Scientist: The target is a DUF3805 domain-containing protein from Gammaproteobacteria, or possibly one domain of it.

Target sequence: MQMLETDWWTIELPPEWEAEQDDEVVVIEDEDGVSCIEISSLVREDGVVSDADLAGFSLDLREEGHTSRPVSVGAWRGELFVHDDAEHHWREWFLRQGGHFVYIAYHCLLEHKHMDDAAVDEILATLEPRNAA

Starting 74-residue minibinder: MKKRFSFFFERIYGFILRELEEYLELIPPKFKKEFSKLLDDGLSEEEIEEILEEIKEEIFEIVQLFNELKRARR

A model of the two together, with the target as the first chain:
Amino acid sequence: MQMLETDWWTIELPPEWEAEQDDEVVVIEDEDGVSCIEISSLVREDGVVSDADLAGFSLDLREEGHTSRPVSVGAWRGELFVHDDAEHHWREWFLRQGGHFVYIAYHCLLEHKHMDDAAVDEILATLEPRNAA
Amino acid sequence: MKKRFSFFFERIYGFILRELEEYLELIPPKFKKEFSKLLDDGLSEEEIEEILEEIKEEIFEIVQLFNELKRARR
């Protein structure tokens, strides 16, 4: 396991998973190219991230007819949307912890659906907000 | 060279476009200029991304604004 540290959070990656950071966006892919995880984050300066904030960020998905379920991922709380389009299987999380917001998009080709679910869940369970102060 | 919109920016762009056409006349002046730019035809992906980067810094205030506007109409 290798720790990846950003200004906003940390995550642990198994050796077969590689990350690339572009500003506050991090893309994580397994070395076989089966699975892709994209993480984006925001920090609210003057309060906590609310359920209403998450509802706003997820409006596009809900208007497309997708539904969510409430989830917990480590210390994070929020919503998970699971859906397929013509080519890909998607899992999209809208999560909050204190003033931190993370959006996580997982996708793979439909033919690879569920192959890496356990690994992805294990990786995301290590996601921690970086604010021990 | 940028490779693509982040998936989060795709969600934010979709959110803004869905709210913007319905509520444009109710938007406070401080956001109206930037939102009006997003309605222009012919914007490149780079131009859209630049506007989204500006909106991102105020995104929580913008989400609160649209939630309040929706409550006022219902």

How does the binder sit?

Colleague: Its first and third helices lie against the target's strands and a helical stretch. Binder F7 and F8 rest on the strands, R11 reaches an acidic cluster, and F60 lies between target L42 and F57. Every structure and binding outcome here comes from computation rather than experiment. Each candidate carries binder mutations and is compared with the parent sequence, the best design so far.

Scientist: Take F66Y, in the third helix, where F66 makes no steady target contact.

Colleague: It is predicted to bind far worse. Y66 finds no partner either, while binder R18 and E19 lose packing against the target. The added hydroxyl doesn't obviously explain that.

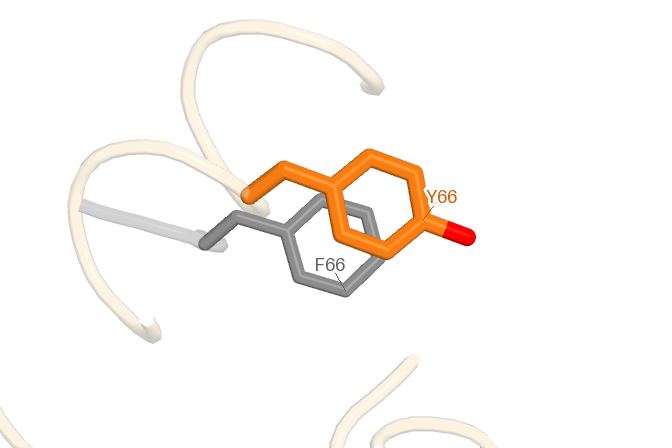
F66Y, with no target residue near enough to draw; close-ups show old side chains gray, new ones orange and target residues blue. In every panel, a dashed line is a polar contact in that particular model; the text counts only contacts that most of the models share.

Scientist: What about R4N+F7L+R18K? Loop residue R4 has no steady partner. F7 packs against target E38, W90, Y103, A105 and H107, and its backbone hydrogen-bonds to E38. R18 salt-bridges target D60 and lies against D60 and E63.

Colleague: Predicted binding is much worse. N4 grazes target D22, L7 loses Y103, A105 and H107, and K18 keeps only the salt bridge. Reduced packing may be responsible, but the mutations can't be separated.

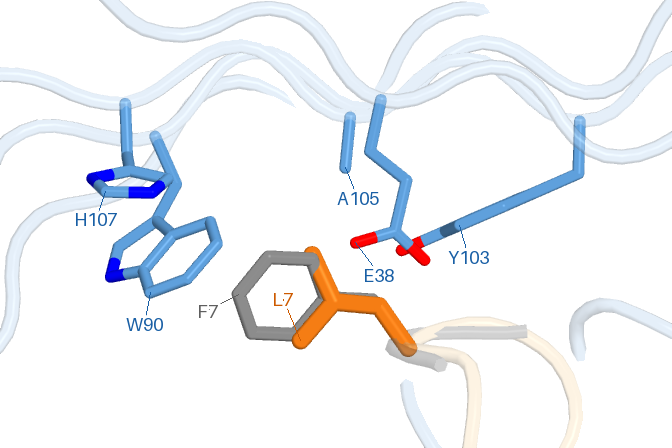
F7L beside target E38, W90, Y103, A105 and H107.

Scientist: And E10D+R18F+E19Q, all in the first helix? E10 brushes target D60, R18 pairs with it, and E19 rests on target L59.

Colleague: This candidate is predicted to bind worse. D10 still brushes D60 and Q19 only grazes L59. F18 touches E63 but cannot form the salt bridge, a plausible cost.

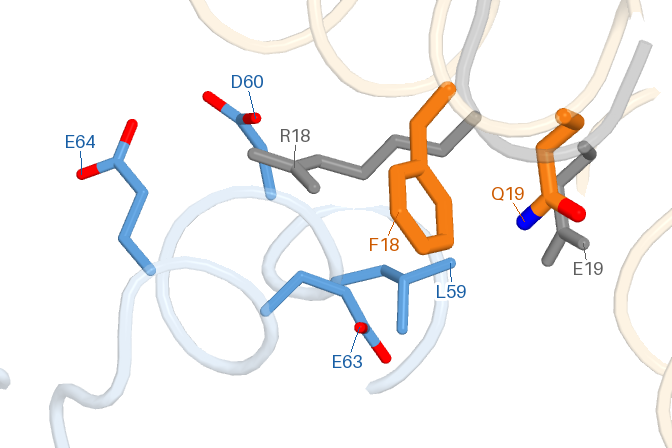
R18F and E19Q near target L59, D60 and E63.

Scientist: F7K puts a charge where the ring meets target W90 and its neighbors. What happens?

Colleague: Predicted binding stays about level. K7 keeps the backbone hydrogen bond, and its long carbon chain lies against W90, Y103 and A105, apparently substituting for the ring.

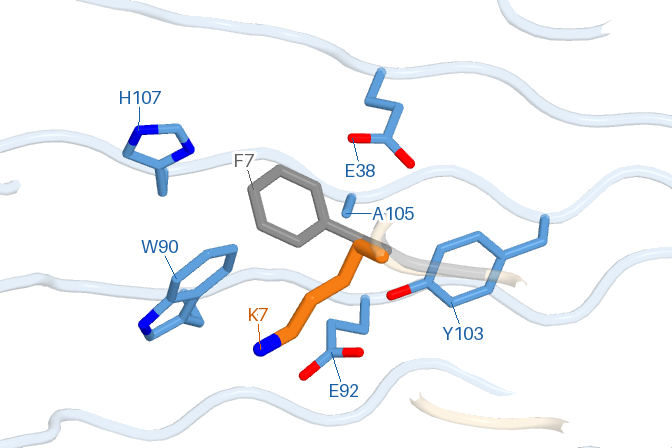
F7K among target E38, W90, Y103 and A105.

Scientist: And F7P, replacing that same ring next to target E38?

Colleague: That is predicted to bind far worse. P7 touches E38, Y103 and A105, but loses W90, H107 and the backbone hydrogen bond. Proline has no amide hydrogen to donate, which probably matters here.

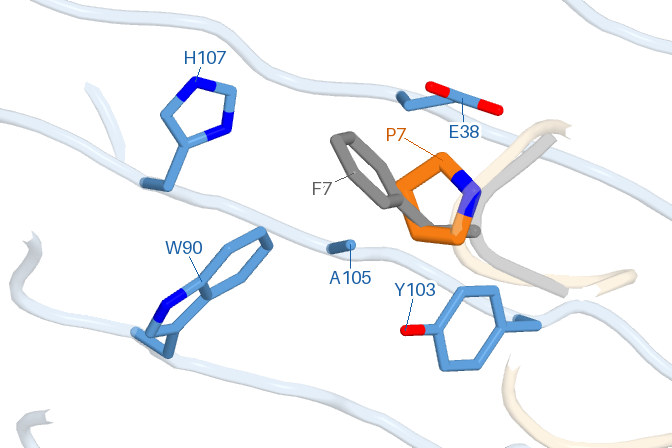
F7P beside target E38, W90 and Y103.

Scientist: How about I12L? In the first helix, I12 packs against target F57.

Colleague: The candidate is predicted to bind far better and becomes the parent sequence. L12 has no steady target contact, though binder R18 gains target L59. The contacts explain little; leucine may simply suit the helix better than beta-branched isoleucine.

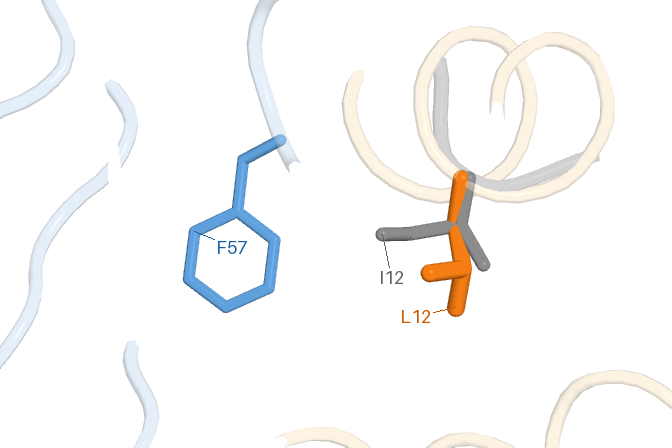
I12L near target F57.

Scientist: Next is E19L+E22K+F66Y. E19 touches target L59, while E22 and F66 lack steady partners.

Colleague: Together they are predicted to bind better, and all three join I12L in the parent sequence. L19 lets go of L59, K22 salt-bridges target E63, and Y66 settles on target G56 and L59. Removing acids near an acidic helix could help, though no mutation is isolated. F66Y fared badly alone earlier, so its surroundings may matter.

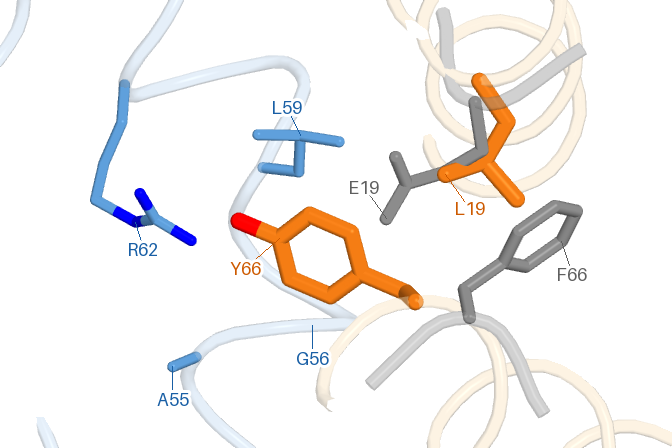
F66Y and E19L near target G56 and L59.

Scientist: What of K3Y+R11V+F60L? K3 salt-bridges target E38. R11 pairs with target D60, E64 and E92 and packs against L61 and Y103. F60 covers target L42, R44, V49, D53 and F57.

Colleague: The prediction is much worse binding, with no reliable placement of the binder, so new contacts are unknown. Removing those charge pairs while shrinking a large hydrophobic side chain is probably too much at once.

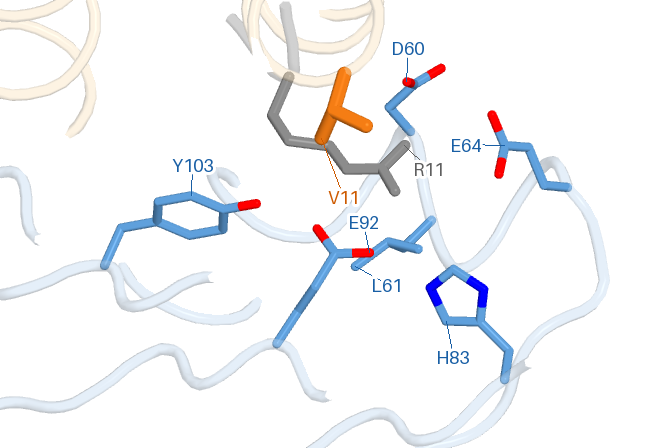
R11V laid onto the parent's pose, near target D60, E64 and E92.

Scientist: And R11H alone, changing the arginine in that acidic cluster?

Colleague: Little changes in predicted binding, so the parent sequence stays. H11 hydrogen-bonds to target D60, E92 and Y103, and its packing includes L61 and F94. Those interactions seem to compensate for the salt bridges.

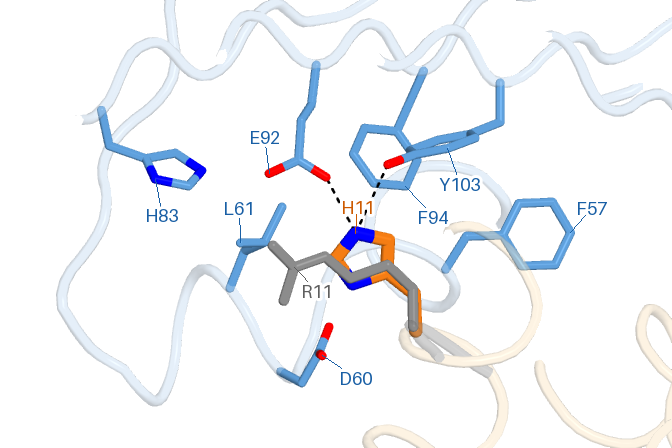
R11H among target D60, E92, F94 and Y103.

Scientist: Then F8L? F8 sits against target S40, L42, F57, F101 and Y103.

Colleague: It is predicted to bind about as well. L8 loses F57 and F101, but binder L12 now reaches F57, perhaps making up for the smaller side chain.

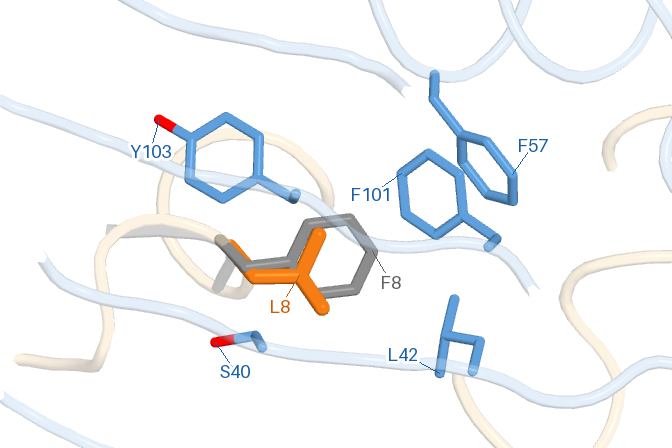
F8L beside target S40, L42, F57, F101 and Y103.

Scientist: Consider F7I+R18G+Y66F. F7 lies on the strands, R18 contacts target L59, D60 and E63, and Y66 covers target G56 and L59.

Colleague: Far worse binding is predicted. I7 loses the backbone hydrogen bond and target H107, G18 has no steady contact, and F66 keeps its partners. Either loss could contribute, as could glycine loosening the helix.

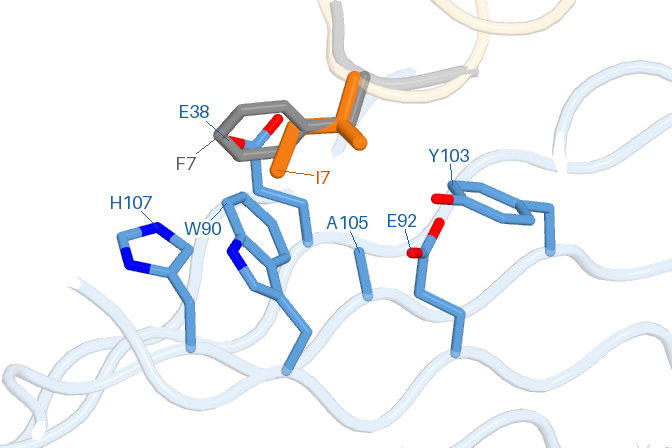
F7I near target E38, W90 and H107.

Scientist: What about F7G+K22N+F60Y? These replace the ring by target W90, the lysine paired with target E63, and the ring over target L42 and F57.

Colleague: They are predicted to bind worse. G7 keeps only its backbone hydrogen bond, N22 hardly reaches E63, and Y60 retains the old contacts. Lost packing and charge pairing are the likeliest causes.

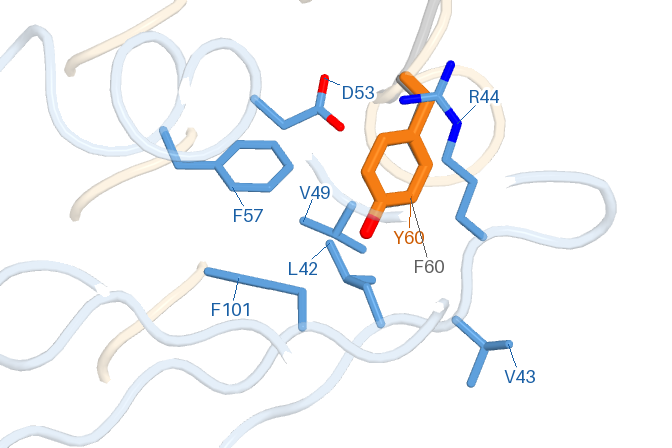
F60Y against target L42, R44, V49, D53 and F57.

Scientist: And E58N, where the third helix makes no steady target contact?

Colleague: Predicted binding is essentially unchanged. N58 also stays clear of the target, which probably explains the indifference.

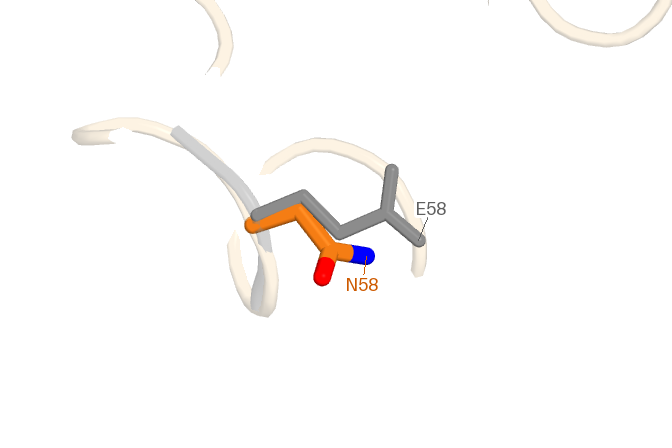
E58N, with no target residue near enough to draw.

Scientist: F7W enlarges the ring beside target W90 and Y103. How does it fare?

Colleague: It is predicted to bind much like the parent sequence. W7 keeps the backbone hydrogen bond and all the packing except target H107. The site appears to have room without rewarding bulk.

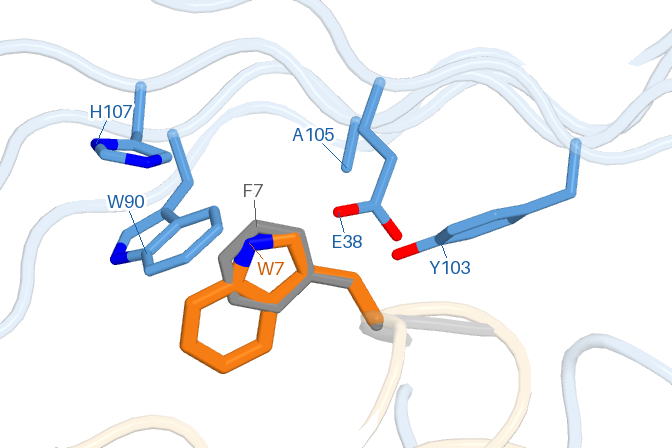
F7W among target E38, W90, Y103 and H107.

Scientist: What about F7P+R18S+V63I? F7 hydrogen-bonds to target E38, R18 pairs with target D60, and V63 rests on target D53 and F57.

Colleague: Predicted binding gets worse. P7 again lacks the hydrogen bond, S18 gives up the salt bridge, and I63 trades D53 for target G56. Proline is a suspect, given its earlier showing alone.

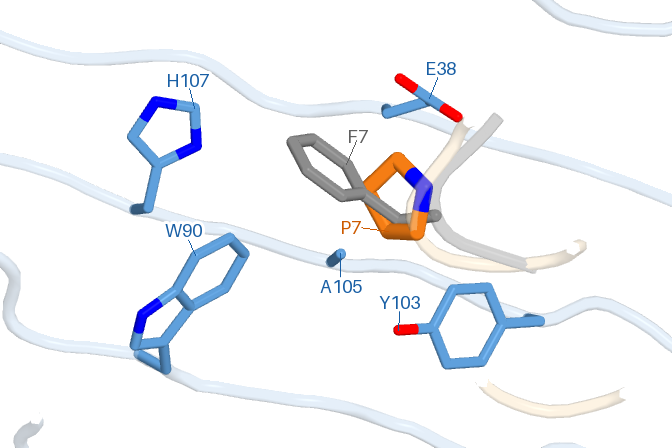
F7P near target E38, W90 and Y103.

Scientist: And F7Y+F8M+V63N? Both rings contact target Y103, and V63 lies against target F57.

Colleague: This set is predicted to bind far worse, despite new hydrogen bonds from Y7 to target H107 and from N63 to target D53 and the A52 backbone. M8 and N63 both leave F57, although binder L12 reaches it. Polar contacts may be a poor exchange for that packing.

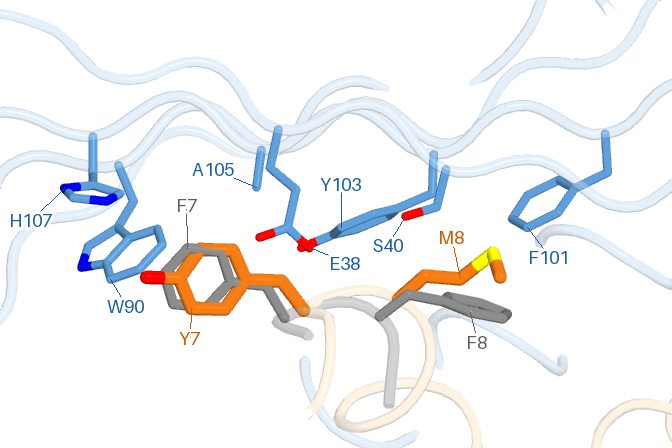
F7Y and F8M beside target S40, F101, Y103 and H107.

Scientist: How about S6T+F7H+Y66Q? Loop residue S6 touches target V25, F7 lies on the strands, and Y66 covers target G56 and L59.

Colleague: Binding is predicted to be much worse. T6 keeps V25, H7 keeps its backbone hydrogen bond but loses packing on target E38 and H107, and Q66 loses G56. K7 tolerated similar losses, so the contacts don't settle the cause.

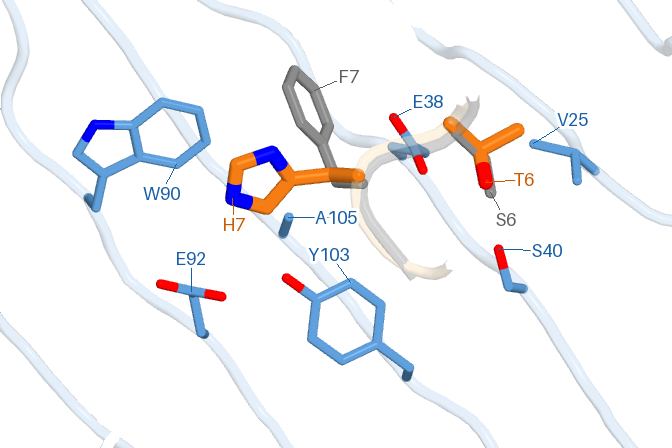
F7H and S6T near target V25, E38, W90 and Y103.

Scientist: Which design comes out best?

Colleague: The one carrying I12L+E19L+E22K+F66Y. It is predicted to bind far better than the start, with a confidently modelled interface.

Final sequence: MKKRFSFFFERLYGFILRLLEKYLELIPPKFKKEFSKLLDDGLSEEEIEEILEEIKEEIFEIVQLYNELKRARR

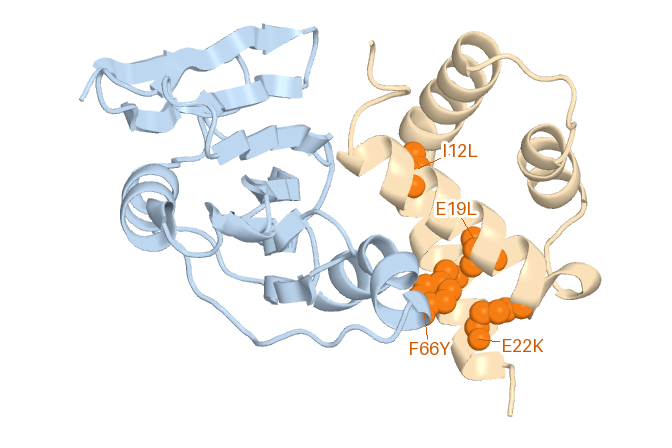
The final complex, with the target pale blue, the binder pale orange and mutated side chains as orange spheres.

Scientist: So what does this target want?

Colleague: On the strands, the predictions favor a backbone hydrogen bond from binder position 7 to target E38, with a sizable side chain over W90 and Y103: phenylalanine, tryptophan or lysine. Binder position 8 takes phenylalanine or leucine, and 11 takes arginine or histidine against the target's acids. Leucine beats isoleucine at 12, the clearest predicted gain.

Along the target's helix, the best design presents R18 and K22 to target D60 and E63, F15 and Y66 to target G56 and L59, and F60 and V63 to target F57. Support for those choices is looser, since most changed only in combinations and F15 never changed. The predictions argue against proline at binder position 7, and more tentatively against replacing R18 or giving up hydrophobic packing on target F57.